# A nanobody against a bacterial SGNH/GDSL hydrolase

The target is a bacterial protein of the SGNH/GDSL hydrolase family, possibly a single domain of it. The binding site combines largely hydrophobic strand residues with neighbouring loops and helices.

Target sequence: DLIILQGTDDDWLHGYWAGVPIGTDKTDTKTFYGAFCSAIEVIRKNNPDSKILVMTATRQCPMSGTTIRRKDTDKNKLGLTLEDYVNAQIRACSELDVPVFDAYHTDYFKPYNPAFRKASMEDGLHPNEKGHEVIMY

Starting nanobody (VHH) sequence: QVQLQESGGGLVQAGGSLRLSCAASGSVSSIDFMGWYRQAPGKQREFVAISVFDYTMLAGSVKGRFTISRDNAKNTVYLQMNSLEPEDTAVYYCNVNVRARNYWGQGTQVTVSA

Folding the sequences together gives this model.
Amino acid sequence: DLIILQGTDDDWLHGYWAGVPIGTDKTDTKTFYGAFCSAIEVIRKNNPDSKILVMTATRQCPMSGTTIRRKDTDKNKLGLTLEDYVNAQIRACSELDVPVFDAYHTDYFKPYNPAFRKASMEDGLHPNEKGHEVIMY
Amino acid sequence: QVQLQESGGGLVQAGGSLRLSCAASGSVSSIDFMGWYRQAPGKQREFVAISVFDYTMLAGSVKGRFTISRDNAKNTVYLQMNSLEPEDTAVYYCNVNVRARNYWGQGTQVTVSA
């Protein structure tokens, strides 16, 4: 089977925008980098016959009516943006030799584009079809 | 260093078919996945399809009409496009990922006439 590990905004926004420190050491589980790497190791151990694809977080600008409530370019209290966490996922995948689909930088989801929102507000781009499993992270 | 050669684009009537190819060469001993994006005039580039291991994912707008496949011996990805519509008109870009790095082709034009 294929397991897709989908990035989210949780570590960027943790604790009312406090954020999780990113780190650089795969063994330091108090950081995003270490926790992410450890999660992949746990998934591999528990699913030895499965293949893993990491899909980064996407661009986001959630709306309240016509007003943007926040943007992925906003900084949390550590001065970090969602992109910083995306880049950390990519670095970790390179270190762990795990394929990564960069949904952020390839604009897989285009929330700032009104035409895209109108055409794509119904979910037609979901990766969980055809027998693969998605784990939100 | 990875080089991508796209081919198979062209002009076709609505309802017709085209098959795109993208051959990767250079440092390609360890391709993670291959895929296709497209960009219509005045629009942003959008995802079309990806082939990773034995699995594929397609954009909802092309499901049932497009199929992606790979020939791993040739490091080549194909996009079979059936039941083409004028809205499919775009430059189609090959995307290849090798060790977490994305490489992009120069694009091949697909034009679907009414």

Numbering is sequential along each chain and follows no antibody scheme. The site includes the target's strand residues Leu2, Ile4, Lys51, Leu53 and Met55, the loop from Asp97 to Phe101, and nearby Ser94, Thr106, Tyr108 and His132. All structures and binding outcomes here are computed, not measured. Each variant is built on, and compared with, the best design so far, called the incumbent. Substitutions are always in the binder.

## 1. Phe53 to Trp and Asn97 to Gln

Phe53, in CDR2, rests against the target's Leu2 and Lys51, while Asn97, in CDR3, only grazes target Val100. Predicted binding is greatly improved, and this variant becomes the incumbent.

In a shifted pose, Trp53 keeps the old contacts and adds target Pro99, and Gln97 hydrogen bonds to the backbone of target Val100. Binder Tyr37 loses its hydrogen bond to target Thr106. The broader ring and longer amide probably both offer useful reach, though their contributions cannot be separated.

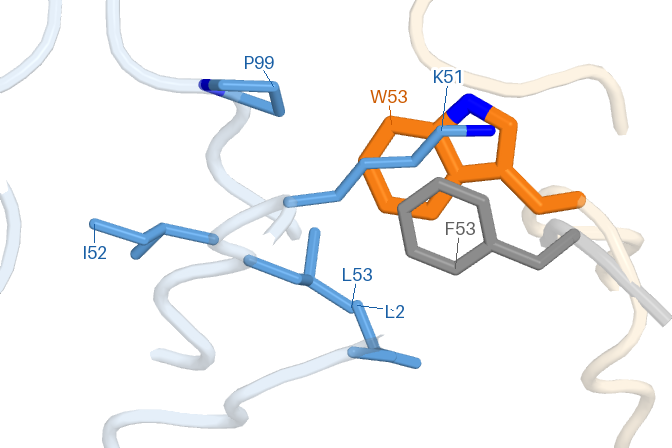
Phe53 to Trp near target Leu2, Lys51 and Pro99, with the old binder laid onto the new pose, the old side chain gray, the new one orange and target residues blue. Dashes in these pictures mark polar contacts in a single prediction; the text follows the consensus of the predictions, so the two can differ.

## 2. Ile50 to Ser and Leu58 to Pro

In CDR2, Ile50 lies against the target's Phe101, and Leu58 has no consistent partner. The variant is predicted to bind more weakly, so the incumbent stays.

Ser50 hardly reaches the phenyl ring, and Pro58 makes no lasting contact. The pose moves, gaining some contacts but breaking the bond from binder Gln97 to target Val100. Lost hydrophobic cover is a plausible cause, as is proline's constraint on the backbone.

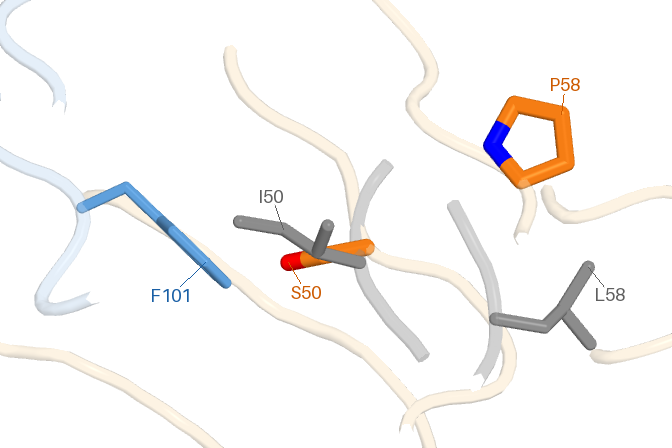
Ile50 to Ser and Leu58 to Pro, shown with target Phe101.

## 3. Phe33 to Tyr

Phe33, in CDR1, sits against the target's Leu53, Val100 and Phe101. The predicted effect is positive, and Tyr33 is carried forward.

Tyrosine preserves this packing and adds a hydrogen bond to the backbone of target Val100. Binder Tyr55 also gains contact with target Ile4, and binder Met57 with target Phe101. The likely advantage is that the hydroxyl satisfies a backbone polar group while the ring still covers the hydrophobic surface.

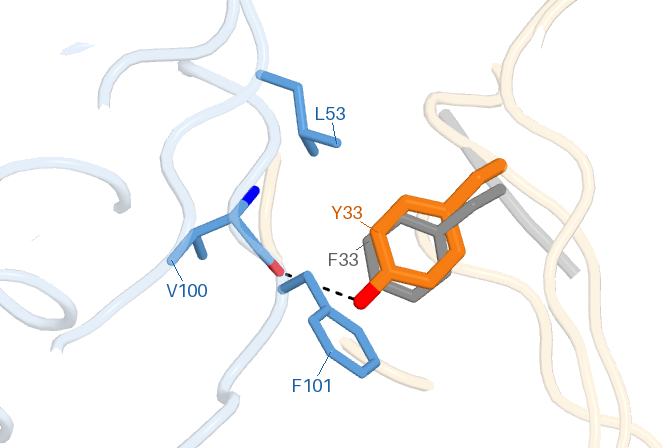
Phe33 to Tyr beside target Leu53, Val100 and Phe101.

## 4. Asp32 to Phe, Ile50 to Arg and Leu58 to Trp

Asp32 touches the target's Pro99, Ile50 meets target Phe101, and Leu58 now brushes target Tyr108. The variant comes out far behind in the prediction and is discarded.

No reliable binding arrangement emerges, so new contacts cannot be assigned. Each replacement is bulkier, and Arg50 brings charge to a hydrophobic contact, but any of them could be responsible.

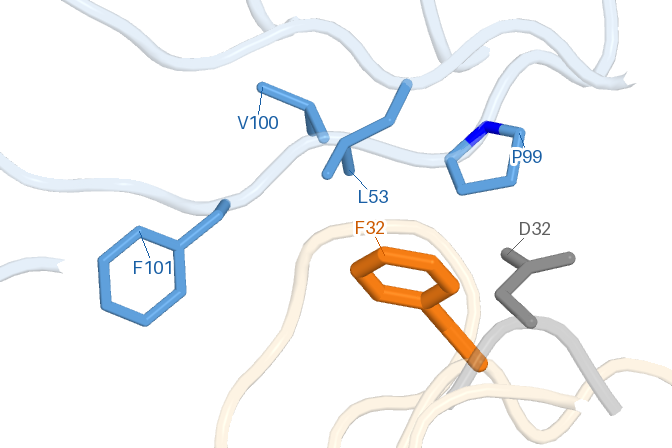
Asp32 to Phe, shown with target Leu53, Pro99, Val100 and Phe101.

## 5. Asp32 to Tyr and Tyr55 to Asn

Asp32 lies beside the target's Pro99, while Tyr55, in CDR2, spans target Leu2, Ile4 and His132. Predicted binding is sharply reduced, and neither substitution is kept.

In an altered pose, Tyr32 lies along target Asp97, Val98 and Pro99 and hydrogen bonds to that aspartate. Asn55, however, retains only target Leu2. The new contacts may fail to repay the loss of a broad aromatic surface.

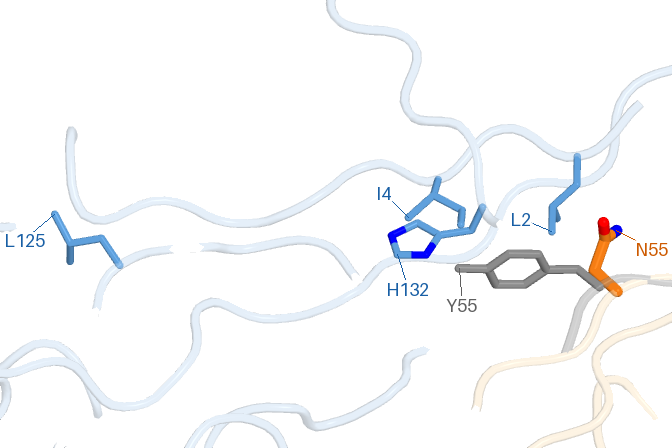
Tyr55 to Asn among target Leu2, Ile4 and His132.

## 6. Val52 to Ala, Asp54 to Glu and Met57 to Leu

Within CDR2, Val52 contacts the target's Leu53, Asp54 has no regular partner, and Met57 touches target Met55, Phe101 and Tyr108. This variant is predicted to bind more tightly, and all three substitutions enter the incumbent.

Ala52 only skims target Leu2 and Leu53, Glu54 remains unengaged, and Leu57 keeps target Phe101 and Tyr108. The substituted residues thus touch less, which does not explain the gain. Perhaps they let their neighbours settle closer: binder Trp53 picks up target Pro99, Tyr55 reaches target Leu53, and Arg99 meets target Asp97.

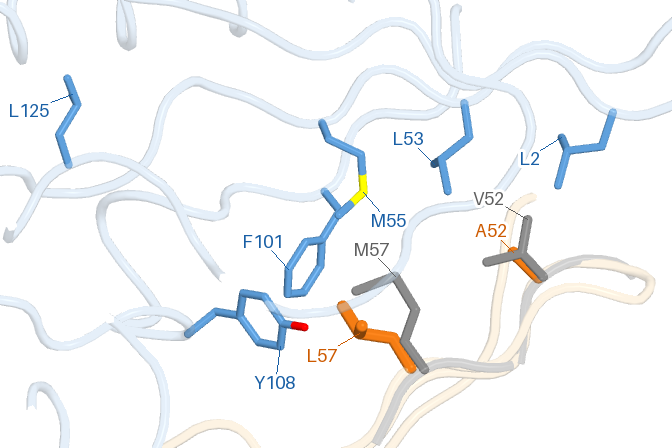
Met57 to Leu and Val52 to Ala near target Leu53, Met55, Phe101 and Tyr108.

## 7. Asp32 to Leu, Tyr33 to Gly and Trp53 to Tyr

Asp32 adjoins the target's Pro99, Tyr33 covers target Leu53, Val100 and Phe101, and Trp53 meets target Leu2, Lys51 and Pro99. The predicted effect is strongly negative, leaving the incumbent in place.

The binder cannot be positioned with confidence. Removing the ring and hydroxyl at position 33 is a likely cause, although the other substitutions may contribute.

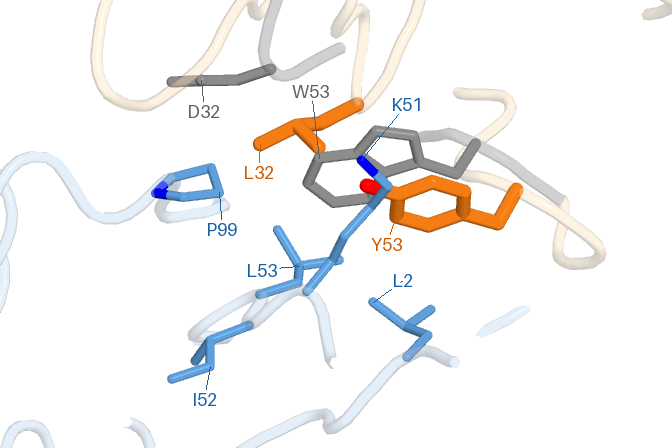
Trp53 to Tyr and Asp32 to Leu near target Leu2, Lys51 and Pro99.

## 8. Tyr33 to Trp and Tyr55 to Asp

Tyr33 is hydrogen bonded to the backbone of the target's Val100, and Tyr55 now covers target Leu2, Ile4, Leu53 and His132. Much weaker binding is predicted, and the variant is set aside.

Its placement is too uncertain to show contacts. Tryptophan may be too wide for the space tyrosine fills, and aspartate would put a charge against a mostly nonpolar patch.

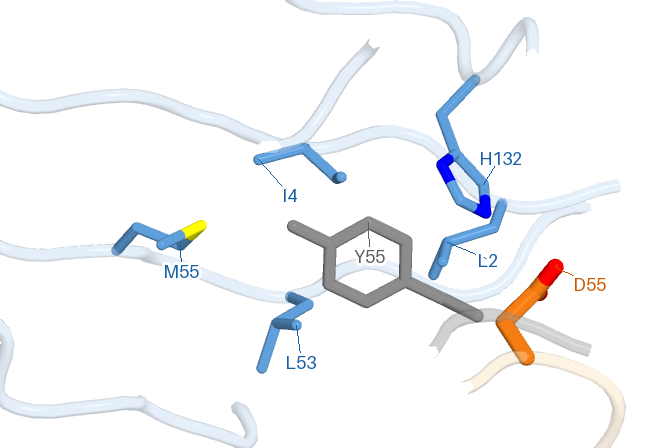
Tyr55 to Asp, shown with target Leu2, Ile4, Leu53 and His132.

## 9. Tyr33 to Phe and Tyr55 to Phe

Both tyrosines lose their hydroxyls. Tyr33 bonds to the target's Val100 backbone, whereas Tyr55 simply rests on the patch around target Ile4. The variant comes out behind in the prediction, so both tyrosines stay.

Phe33 keeps its packing but lacks the hydrogen bond. Phe55 keeps all its partners and adds target Met55. Since variant 3 isolates the benefit of Tyr33, its reversal is the likelier cause.

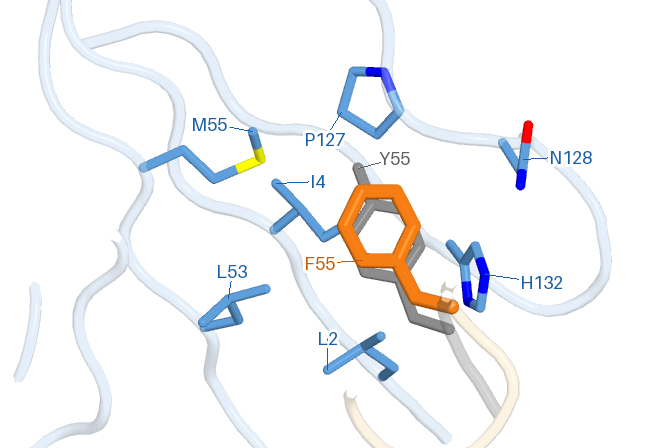
Tyr55 to Phe among target Leu2, Ile4, Leu53, Met55 and His132.

## 10. Ile50 to Tyr and Leu57 to Thr

Ile50 and Leu57 both press against the target's Phe101, and Leu57 also meets target Tyr108. Predicted binding falls steeply, and the incumbent stands.

The prediction yields no dependable complex. Tyrosine could crowd the target's phenyl ring, while the shorter, more polar threonine could leave it poorly covered.

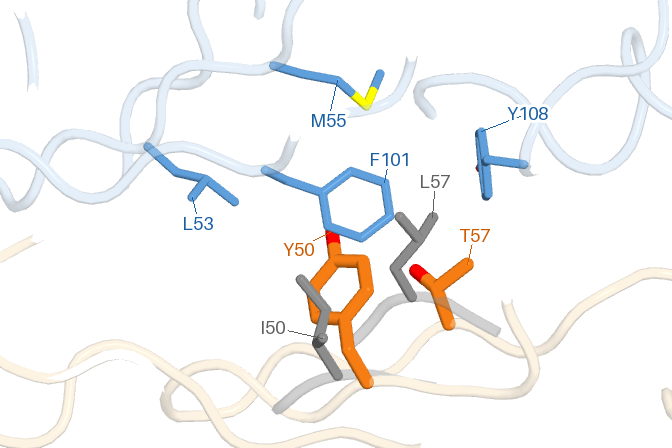
Leu57 to Thr and Ile50 to Tyr, shown with target Phe101 and Tyr108.

## 11. Tyr33 to Gln and Leu58 to Val

Tyr33 supplies both packing and a hydrogen bond around the target's Val100, and Leu58 lightly touches target Tyr108. The variant is predicted to bind far more weakly and is dropped.

Gln33 still bonds to the target's Val100 backbone but gives up the packing against target Leu53, Val100 and Phe101. Val58 has no stable contact. Together with variant 9, this suggests that position 33 benefits from both ring and hydrogen bond, with the ring probably mattering more.

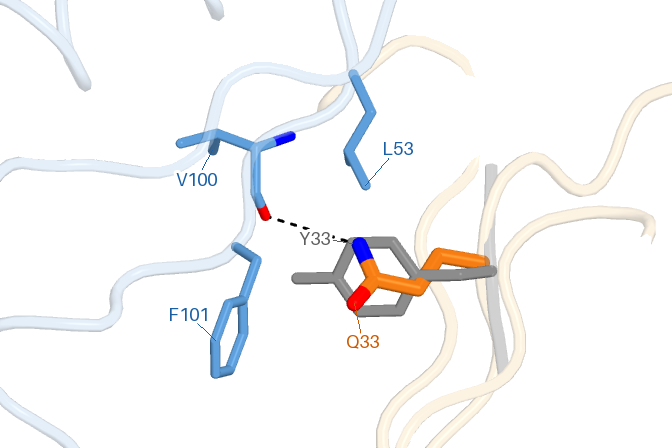
Tyr33 to Gln beside target Leu53, Val100 and Phe101.

## 12. Tyr33 to Arg and Ala52 to Leu

Tyr33 lies on the target's Leu53, Val100 and Phe101, while Ala52 sits at the edge of contact with target Leu2 and Leu53. Predicted binding is greatly reduced, so neither change survives.

No trustworthy pose is found. Arginine may be costly to bury against these hydrophobic residues, and leucine may overfill the space at position 52.

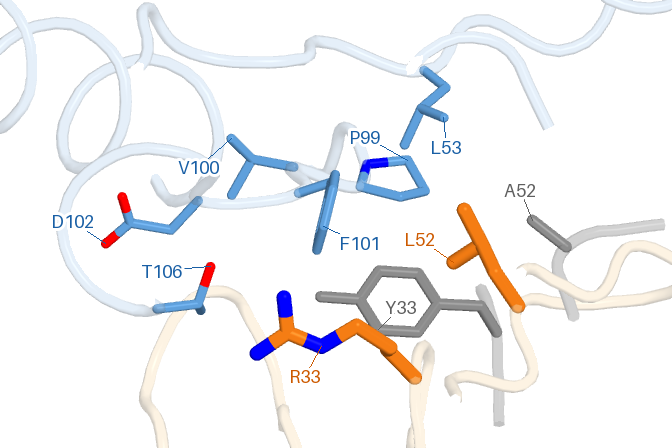
Tyr33 to Arg and Ala52 to Leu near target Leu53, Val100 and Phe101.

## 13. Asp32 to Ser and Tyr55 to Thr

Asp32 contacts the target's Pro99, and Tyr55 reaches across target Leu2, Ile4, Leu53 and His132. The prediction puts this variant well behind the incumbent, which remains.

Ser32 maintains its contact, but Thr55 reaches only target Leu2, and several contacts elsewhere disappear. As with asparagine, the short side chain at position 55 is the probable weakness.

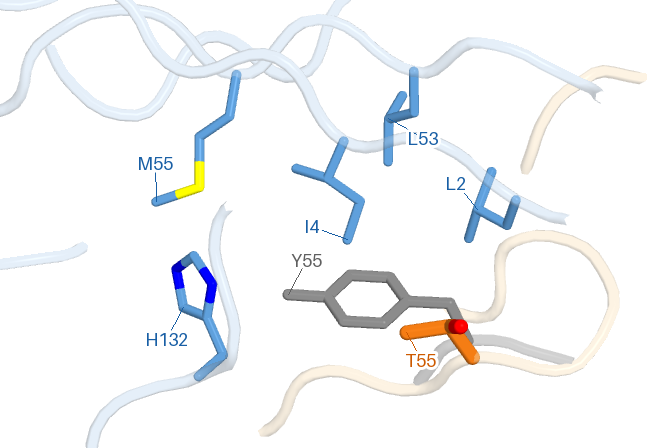
Tyr55 to Thr among target Leu2, Ile4, Leu53 and His132.

## 14. Ala100 to Gly

Ala100, in CDR3, makes only glancing contact with the target's Cys93, Ser94, Val98 and Val100. The predicted effect is large and negative, and alanine is retained.

Gly100 has no persistent contact. Binder Tyr33 also loses its hydrogen bond and its packing against target Leu53 and Val100, despite new salt bridges elsewhere. The methyl group may help seat CDR3, or glycine may make the loop too flexible. Either way, a lightly touching residue can matter greatly.

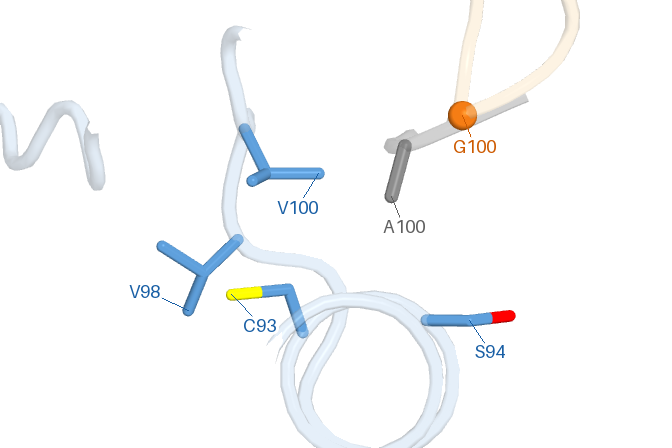
Ala100 to Gly near target Cys93, Ser94, Val98 and Val100.

## 15. Tyr55 to Gly and Arg101 to Lys

Tyr55 covers the target's Leu2, Ile4, Leu53 and His132, and Arg101, in CDR3, hydrogen bonds to target Ser94. Binding is predicted to be much weaker, and the incumbent is unchanged.

The binder shifts, and neither new residue holds a contact. Losing the ring fits the other results at position 55, but lysine's failure to replace arginine's hydrogen bond may add to the cost.

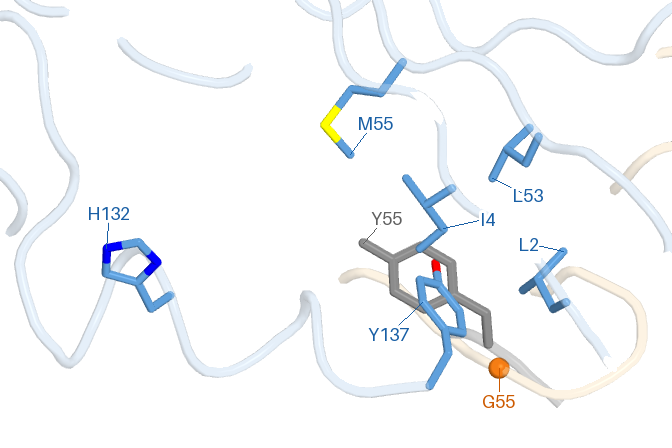
Tyr55 to Gly, shown with target Leu2, Ile4, Leu53 and His132.

## 16. Tyr33 to Asp

Tyr33 lies against the target's Leu53, Val100 and Phe101 and bonds to the valine's backbone. This single substitution severely reduces predicted binding and is not adopted.

The modelled complex is too uncertain to interpret. A short, charged side chain presumably leaves the hydrophobic surface uncovered while being costly to strip of water.

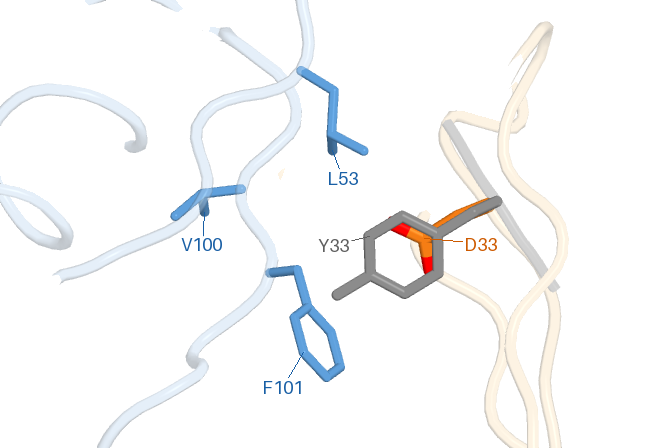
Tyr33 to Asp near target Leu53, Val100 and Phe101, with the variant laid onto the earlier design's pose.

## 17. Leu57 to Val

Leu57 bridges the target's Phe101 and Tyr108. The variant is predicted to bind more weakly, so leucine stays.

Val57 keeps target Tyr108 but loses target Phe101, and binder Tyr33 slips away from target Leu53 and Val100. Valine appears too short to span both rings, as leucine and methionine can.

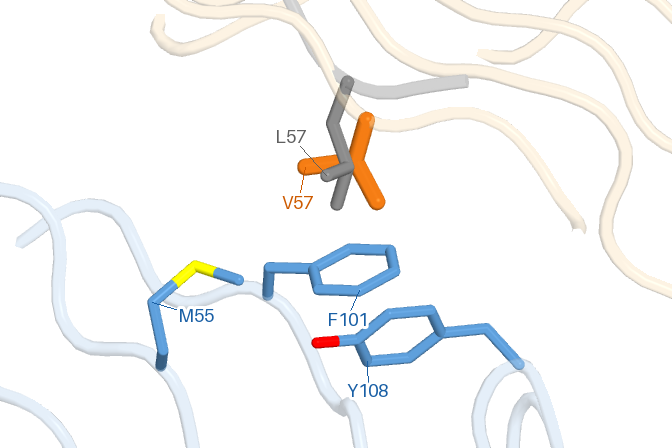
Leu57 to Val beside target Met55, Phe101 and Tyr108.

## What this target wants from a binder

The best design is variant 6, which carries Tyr33, Ala52, Trp53, Glu54, Leu57 and Gln97. It is predicted to bind far more tightly than the starting nanobody, although its modelled interface is only moderately certain.

Final sequence: QVQLQESGGGLVQAGGSLRLSCAASGSVSSIDYMGWYRQAPGKQREFVAISAWEYTLLAGSVKGRFTISRDNAKNTVYLQMNSLEPEDTAVYYCNVQVRARNYWGQGTQVTVSA

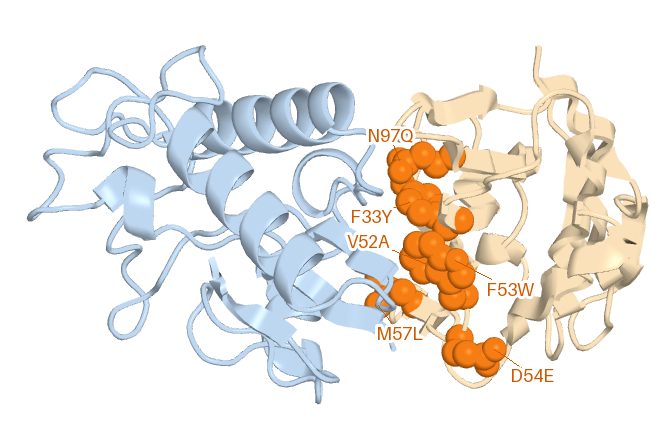
The final complex, with the target pale blue, the binder pale orange and the side chains that differ from the start as orange spheres.

The predictions favor aromatic cover of the target's hydrophobic surface, combined with hydrogen bonds to its Val100 backbone. Binder Tyr33 provides both and is the best-supported choice. Position 55 appears to need an aromatic ring over target Leu2, Ile4, Leu53 and His132. Binder Trp53, reaching target Pro99, and Gln97, bonding to target Val100, are favored as a pair.

Around target Phe101, the predictions favor medium-sized hydrophobic side chains, binder Ile50 and Leu57, alongside framework Phe47. In CDR3 they support keeping Ala100 and, less certainly, Arg101 for its bond to target Ser94.

The changes to avoid are removing the ring at binder position 33 or 55, shortening Leu57, and placing glycine at position 100. Extra bulk at positions 33, 50 and 52, beyond the residues finally chosen, also looks unfavorable in the predictions, though it is tested only alongside other substitutions.